Side-chain edits in a minibinder against thiamine monophosphate synthase

A loop tyrosine stands out at this site on thiamine monophosphate synthase from Sphingomonadales, offering an aromatic ring on a surface rich in arginines. The starting design, a 68-residue minibinder, meets the site mainly through its third helix. All structures and outcomes here are computed, so they are plausible predictions that no experiment has checked.

Target sequence: MRTRHPVPTLWLMTDERLGDGLWDAVARLPRGAGIVFRHYATPLPERRALFAQLARIARRRGLVLLRAGSVRLARREDGVHNRRASGLSTRSAHDRREAVIAWRSGATAIFVSPVFATRSHPGATALGLLRAAAIGRGLGVPLIALGGMDARRFKRVRALGFHGWAAIDAWTSSPRLRASA

Starting design: MTLKEFKKEARKIARKMVKNYKEAGVKNPKEKANKKYDEIVKMVESGKMEPEDGLDKLRSEVEDAEME

The predicted pose of the binder on its target:
């Protein structure tokens, strides 16, 4: 089960909402982090140009960059999100059935979402954590927590079997740890 | 994939979106999910978005923590 890239523990999920904030978010990523490039609404020529720019940065900074979408964006890609690939193949799952399908489809990591909601009561969040962990339990592939995640919340879910976490916002790489790092 | 197949799968994803919005405490979760469904269906029908990209866009909405 080895891939050319270790499965990152920290993931940035990108889309058009980031706008210029994309570059600040990418700049904050540590070496070995992953990017899921989900710009489905961007016209293909521009989508390819943006992907190429990110790929150059990822290569220099030791980041993993995944394509999302049906169309190849580069001759060489580290892997694909929500599609089959020979390299890293990540898949999202929101329930057990989807996680089993992802596993059977050769996913090298499964993104489980949503794990937290920002407006959830802490008690309800705890019950949600057990349900989220159960979605991928026993499948033998890394589980990545997505939805309301930060580094502090990841510490809480790590004991439940999560390999890593993912976030969408430019400020998601450990807001509390930014000051100490 | 055909437009009919796309719409069938898209509605399944929209139902999951409603569930996730409810768990996240989003106001009017069905209305919000239907709005996203309608936007994406319109883009696919007009040819601005491939059917498979439309499904992936809907899945990304389910992936996201909606922080409003």
């Amino acid at each position: 089960m080895r891939t050319r890239h270790p499965v990152p523990t920290l993931w940035l999920m990108t889309d058009e909402r980031l706008g210029d904030g994309l570059w600040d978010a990418v700049a904050r990523l540590p070496r070995g982090a992953g990017i899921v490039f989900r710009h489905y609404a961007t016209p293909l020529p521009e989508r390819r140009a943006l992907f190429a720019q990110l790929a150059r940065i990822a290569r220099r900074r030791g980041l993993v960059l995944l394509r999302a979408g049906s169309v190849r964006l580069a001759r060489r890609e580290d892997g694909v999100h929500n599609r089959r690939a020979s390299g890293l193949s990540t898949r999202s799952a929101h329930d057990r059935r989807e996680a089993v399908i992802a596993w059977r489809s050769g996913a090298t990591a499964i993104f489980v979402s949503p794990v937290f909601a920002t407006r959830s009561h802490p008690g309800a969040t705890a019950l949600g954590l057990l349900r989220a962990a159960a979605i991928g339990r026993g499948l033998g592939v890394p589980l990545i927590a997505l939805g309301g995640m930060d580094a502090r919340r990841f510490k809480r879910v790590r004991a439940l079997g999560f390999h890593g976490w993912a976030a969408i916002d430019a400020w998601t790489s450990s807001p509390r740890l930014r000051a100490s790092a | 994939m055909t437009l009919k197949e796309f719409k069938k799968e898209a509605r399944k994803i929209a139902r999951k979106m409603v569930k996730n919005y409810k768990e996240a405490g989003v106001k009017n979760p069905k209305e919000k999910a239907n709005k996203k469904y309608d936007e994406i269906v319109k883009m696919v029908e007009s040819g601005k978005m491939e059917p498979e990209d439309g499904l992936d866009k809907l899945r990304s909405e389910v992936e996201d923590a909606e922080m409003e």

1. Q: The binder's last residue, Glu68, only grazes the target's Arg119. What does E68L do?
A: Computed binding holds about level, and the edit is not kept. The binder shifts, Leu68 makes a backbone hydrogen bond with the target's Thr118, and the binder's Met67 settles against the target's Leu146 and Ile168. The binder's Ala65 leaves the target's Gly147, so gains and losses may cancel.

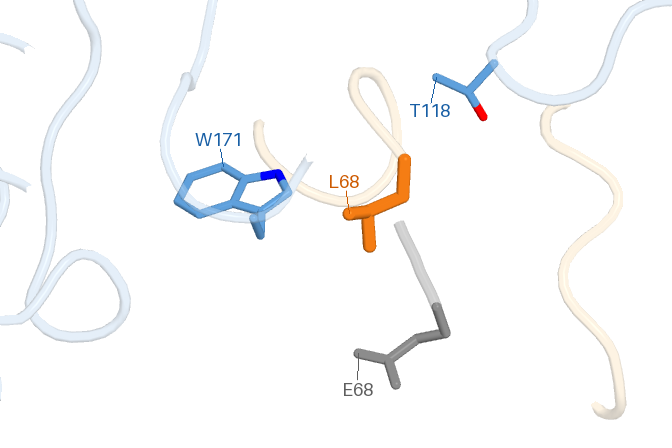
E68L near Thr118 and Trp171, with the old binder laid onto the new pose, the old side chain gray, the new one orange and target residues blue. Each close-up shows one of several predicted models, with close polar atoms joined by dashes; the text goes by what most predictions agree on, which may be fewer bonds.

2. Q: Glu66, in the binder's third helix, brushes the target's Thr118. How does E66Y fare?
A: Computed binding goes up, making this candidate the best design so far. Tyr66 only skims the target's Arg119, so its contacts do not explain the gain.

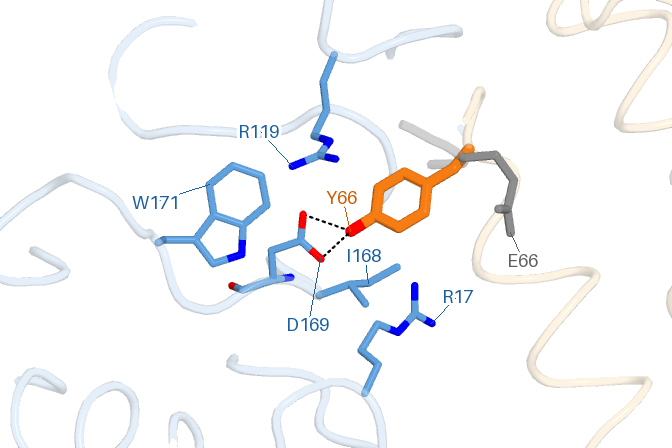
E66Y with the target's Arg17, Arg119, Ile168 and Asp169.

3. Q: The binder's Glu61 has no steady target partner, while its Glu63 forms a salt bridge with the target's Arg38, hydrogen-bonds to His81, Asn82 and Ser92, and touches Leu146. What comes of E61H+E63D?
A: Computed binding rises, and both edits carry forward. His61 also lacks a steady partner, while Asp63 hydrogen-bonds to the target's Ser92, His94 and Ser113 and still touches Leu146. Elsewhere, the binder's Lys16, Val62 and Tyr66 gain contact with the target's Asp95, His94 and Gly147, respectively. The shorter acid may fit this polar pocket better, though neither edit is tested alone.

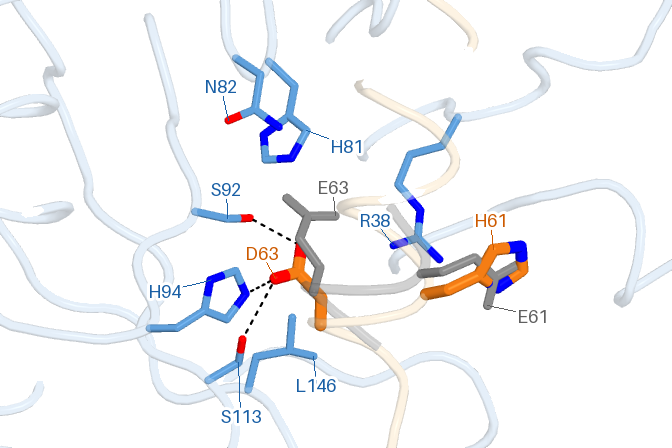
E61H+E63D with the target's Arg38, Ser92, His94, Ser113 and Leu146.

4. Q: The binder's Asp53 engages the target's Tyr40, Arg47 and Ser70. The binder's Asp64 forms salt bridges with the target's Arg17 and Arg38 and rests on Ile168. What happens with D53N+D64Y?
A: Computed binding goes down sharply, and the candidate is dropped. The model cannot place the binder reliably. Removing acids that pair with arginines is a plausible cause.

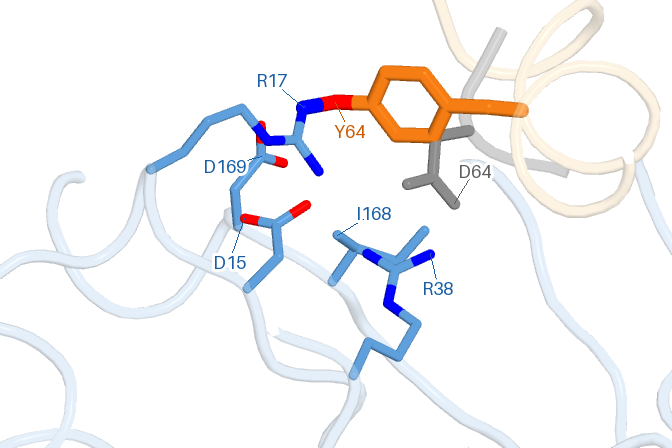
D64Y amid the target's Asp15, Arg17, Arg38 and Ile168.

5. Q: The binder's Lys57 lies against the target's Tyr40, and the binder's Asp63 bonds to the target's Ser92, His94 and Ser113. What about K57E+D63N?
A: A large fall in computed binding rules this pair out. With no dependable pose, there are no new contacts to read. The charge reversal at 57, the lost charge at 63 or both could be responsible.

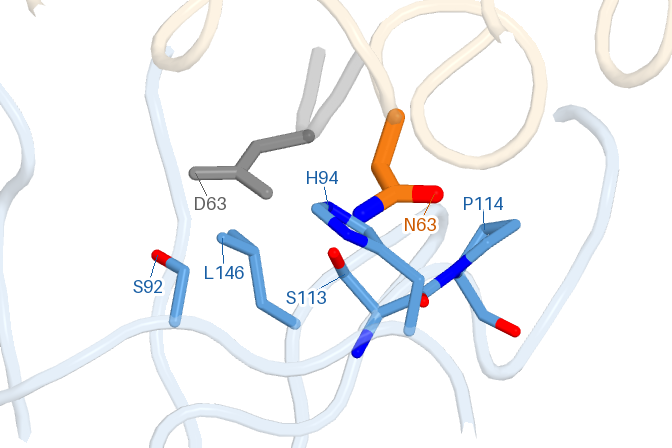
D63N laid onto the earlier design's pose, beside the target's Ser92, His94 and Ser113.

6. Q: The binder's Glu52 hardly reaches the target's Ser70 and Arg83, while its neighbour Asp53 pairs with the target's Arg47, hydrogen-bonds to Ser70 and touches Tyr40. Where does E52Q+D53M lead?
A: Computed binding goes down, so neither edit stays. Gln52 meets the target's Ser70 and Val71, and Met53 finds the target's Leu44. The binder shifts, however, giving up contacts with the target's Ser92, His94 and Asp95. Local gains seem to cost fit farther along the helix.

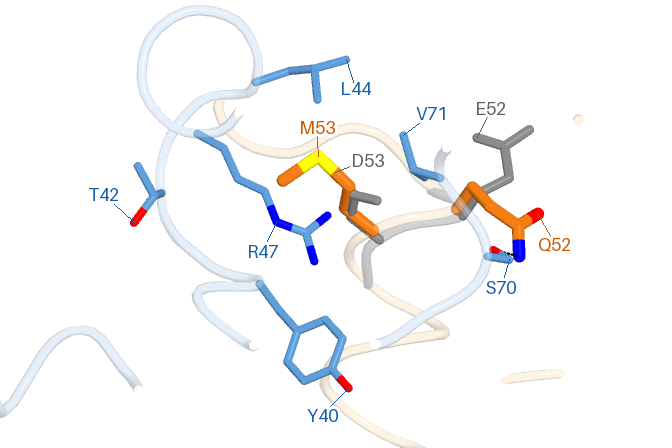
E52Q+D53M near the target's Leu44, Arg47, Ser70 and Val71, with the old binder laid onto the new pose.

7. Q: The binder's Asp64 pairs with the target's Arg17 and Arg38 but also sits near the target's like-charged Asp15. What does D64L do?
A: It sends computed binding far down and is set aside. Leu64 still touches the target's Ile168 but cannot form salt bridges, and links to the target's Arg47, Ser92 and Asp169 also disappear. Attraction to the arginines probably outweighs any repulsion from Asp15.

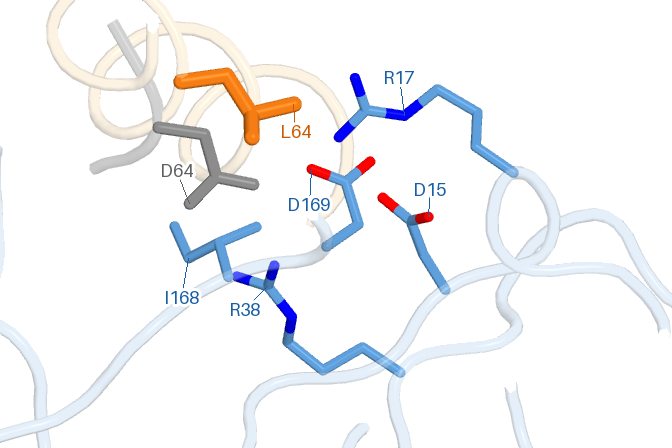
D64L among the target's Asp15, Arg17, Arg38 and Ile168.

8. Q: How does D63M fare, replacing the acid that hydrogen-bonds to the target's Ser92, His94 and Ser113?
A: Computed binding drops, and the binder keeps Asp63. Met63 nestles against the target's Met13, Ser92, Phe111 and Leu146, while the binder's Tyr66 loses the target's Gly147 and Gly148. Hydrophobic packing apparently does not repay the missing hydrogen bonds.

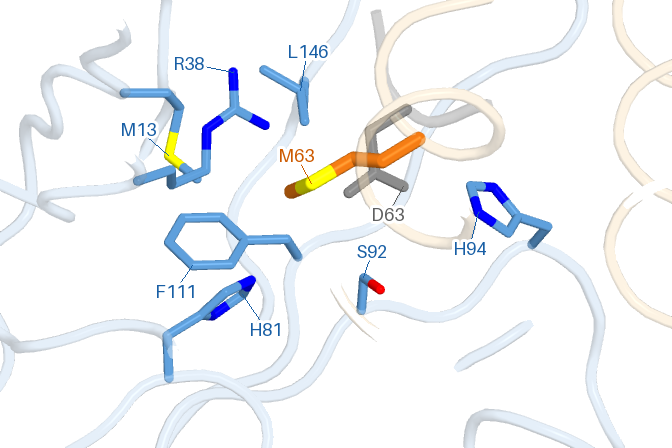
D63M with the target's Met13, Ser92, His94, Phe111 and Leu146.

9. Q: Met49, in a binder loop, rests on the target's Tyr40 and Ala41. The binder's Tyr66 now touches the target's Gly147 and Gly148 and bonds to the backbone of Ile168. What follows from M49F+Y66S?
A: Up goes computed binding, giving a new best design so far. Phe49 keeps methionine's partners, while Ser66 touches the target's Thr118 and Gly147 and hydrogen-bonds to the backbone of Gly148. The binder's Asp53 loses its salt bridge to the target's Arg47. A ring may suit Tyr40, and a small hydroxyl group the glycine loop, but the credit cannot be divided.

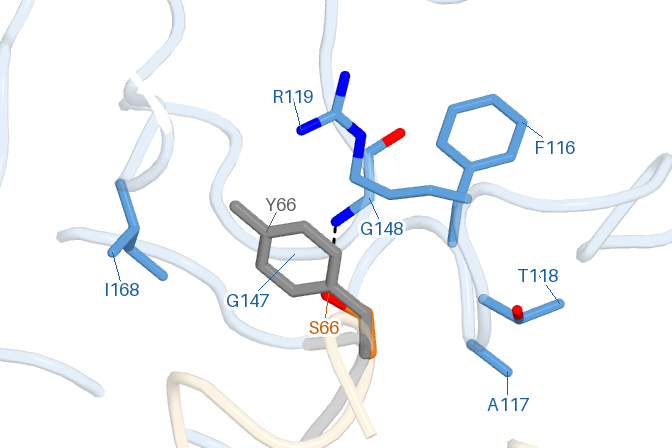
Y66S beside the target's Thr118, Gly147, Gly148 and Ile168.

10. Q: The binder's Lys57 leans on the target's Tyr40, and the binder's Ser66 bonds to the target's Gly148. What is the effect of K57E+S66L?
A: Computed binding falls steeply, and both edits are discarded. Glu57 still touches Tyr40, while Leu66 keeps only the target's Thr118. The lost hydrogen bond may matter. K57E also appears in candidate 5, which casts suspicion on it without isolating it.

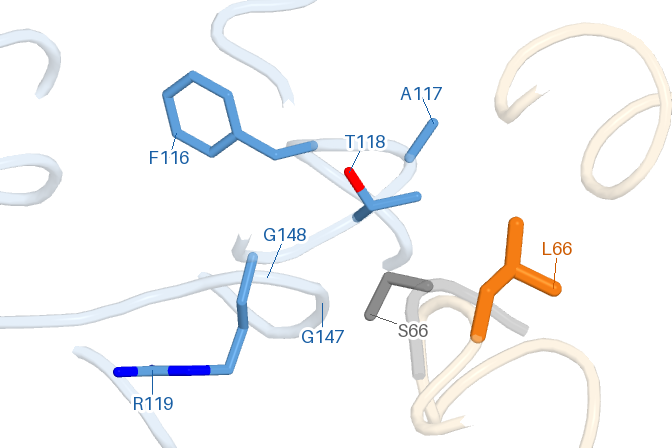
S66L near the target's Thr118, Gly147 and Gly148.

11. Q: The binder's Asp63 bonds to the target's Ser92, His94 and Ser113, and its neighbour Asp64 to the target's Arg17 and Arg38. What does D63I+D64L bring?
A: Computed binding goes a long way down, and the pair is rejected. No trustworthy pose emerges, probably because hydrocarbon side chains cannot satisfy these polar partners. D64L alone is already very costly, so the share due to D63I is unknown.

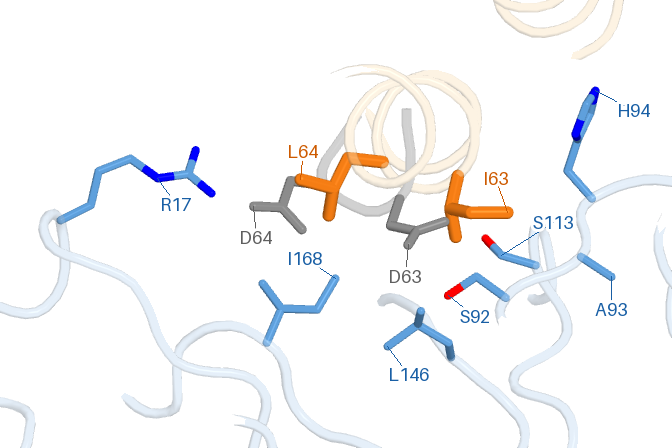
D63I+D64L with the target's Arg17, Ser92, His94, Ser113 and Ile168.

12. Q: Ser60, in the binder's third helix, sits against the target's Arg38. What happens with S60D?
A: The result is lower computed binding, so serine stays. Asp60 does form a salt bridge with Arg38, but the binder's Met67 loses the target's Arg17. The added acid may repel the binder's Asp64, one helical turn away, or compete with it for Arg38.

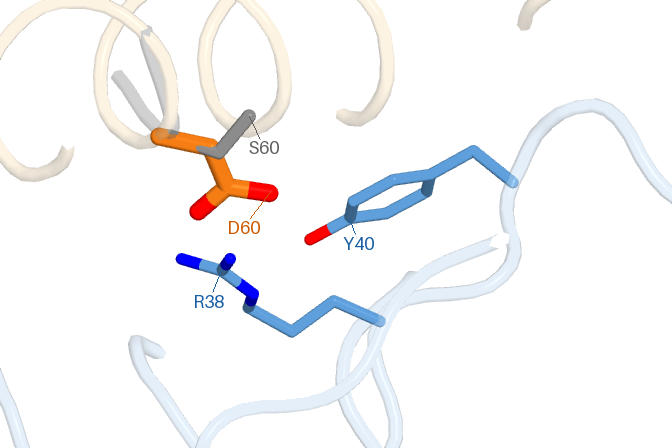
S60D next to the target's Arg38 and Tyr40.

13. Q: In the best design so far, the binder's Glu68 has no lasting contact with the target. How does E68K do?
A: Computed binding goes down, and the edit is left behind. Lys68 finds no steady partner either, and the binder's Ser66 trades the target's Thr118 for Ala117. These contacts offer no clear explanation.

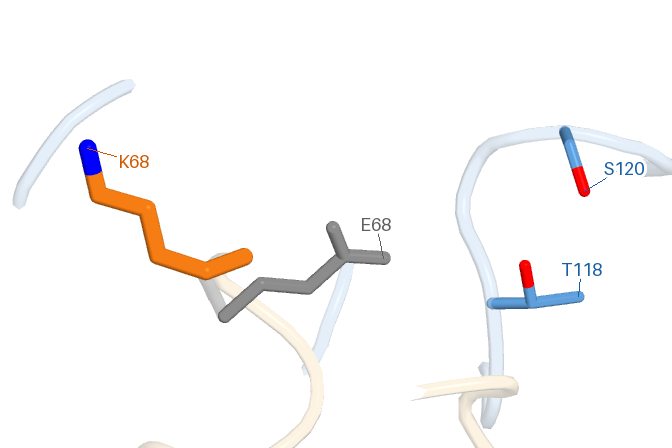
E68K with the target's Thr118 and Ser120.

14. Q: The binder's Asp56 touches the target's Tyr40 and pairs with Arg83, while the binder's Asp64 bridges the target's Arg17 and Arg38. What results from D56W+D64E?
A: Computed binding plunges, and neither edit is retained. The model settles on no reliable arrangement. Tryptophan removes a charge and adds bulk, and glutamate lengthens an acid, so either could upset the fit.

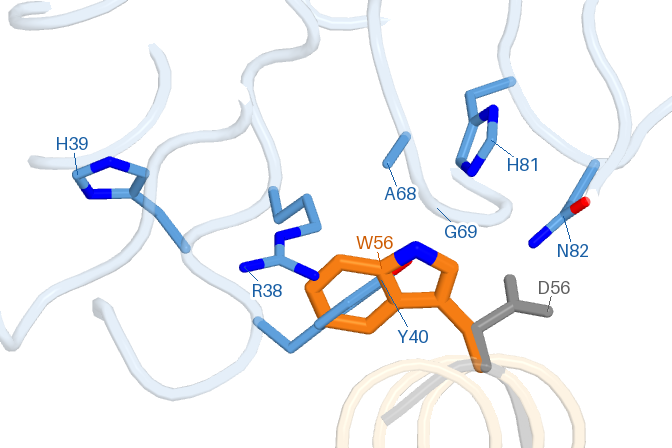
D56W laid onto the earlier design's pose, near the target's Arg38, Tyr40, Gly69 and Asn82.

15. Q: Asn20, in the binder's first helix, touches the target's Pro114. What does N20L change?
A: Computed binding declines, and asparagine remains. Leu20 meets the target's His94 instead, while the binder's Ser60, Ser66 and Met67 lose their packing against the target's Arg38, Thr118 and Arg17, respectively. The edit may disturb how the third helix sits.

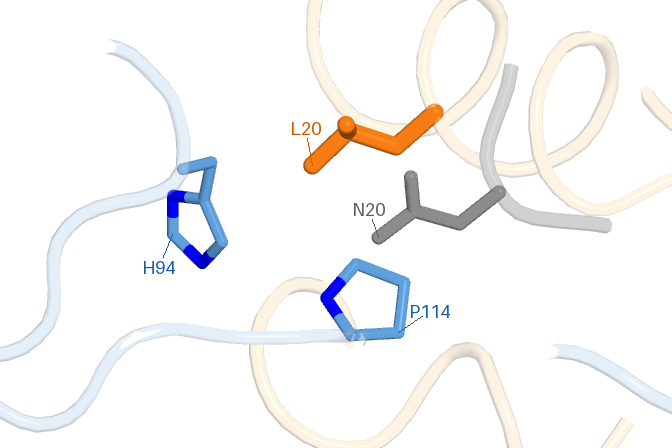
N20L with the target's His94 and Pro114.

The best design overall is candidate 9, which differs from the start by M49F+E61H+E63D+E66S. Its computed binding is far above that of the start, and its interface is predicted with confidence.

Final design: MTLKEFKKEARKIARKMVKNYKEAGVKNPKEKANKKYDEIVKMVESGKFEPEDGLDKLRSHVDDASME

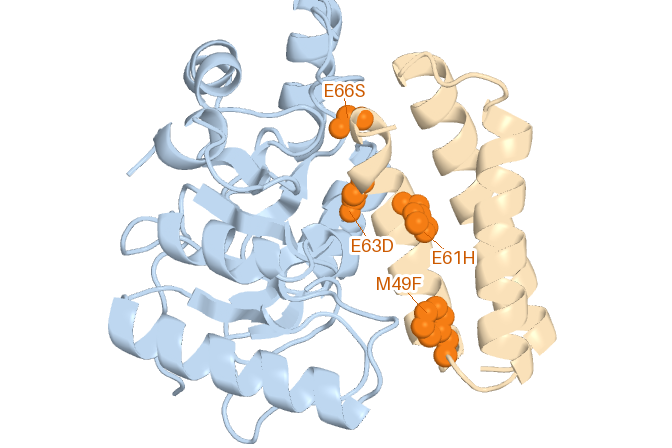
The whole final complex, with the target pale blue, the binder pale orange and side chains that differ from the start as orange spheres.

For this target, the predictions favor a helix with short, precisely placed acids. The clearest cases are the binder's Asp64, between the target's Arg17 and Arg38, and the binder's Asp63, hydrogen-bonded to the target's Ser92, His94 and Ser113. Aspartates at binder positions 53 and 56 pair with the target's Arg83, though their value is inferred only from combined edits. The same caution applies to the binder's aromatic Phe49 and long, basic Lys57 against the target's Tyr40, and to its small, polar Ser66 at the target's glycine loop.

The predictions also favor keeping the binder's Asn20, Ser60 and Glu68. They argue against hydrophobic replacements at 20, 63 or 64, an extra acid at 60, lysine at 68 and, less certainly, glutamate at 57.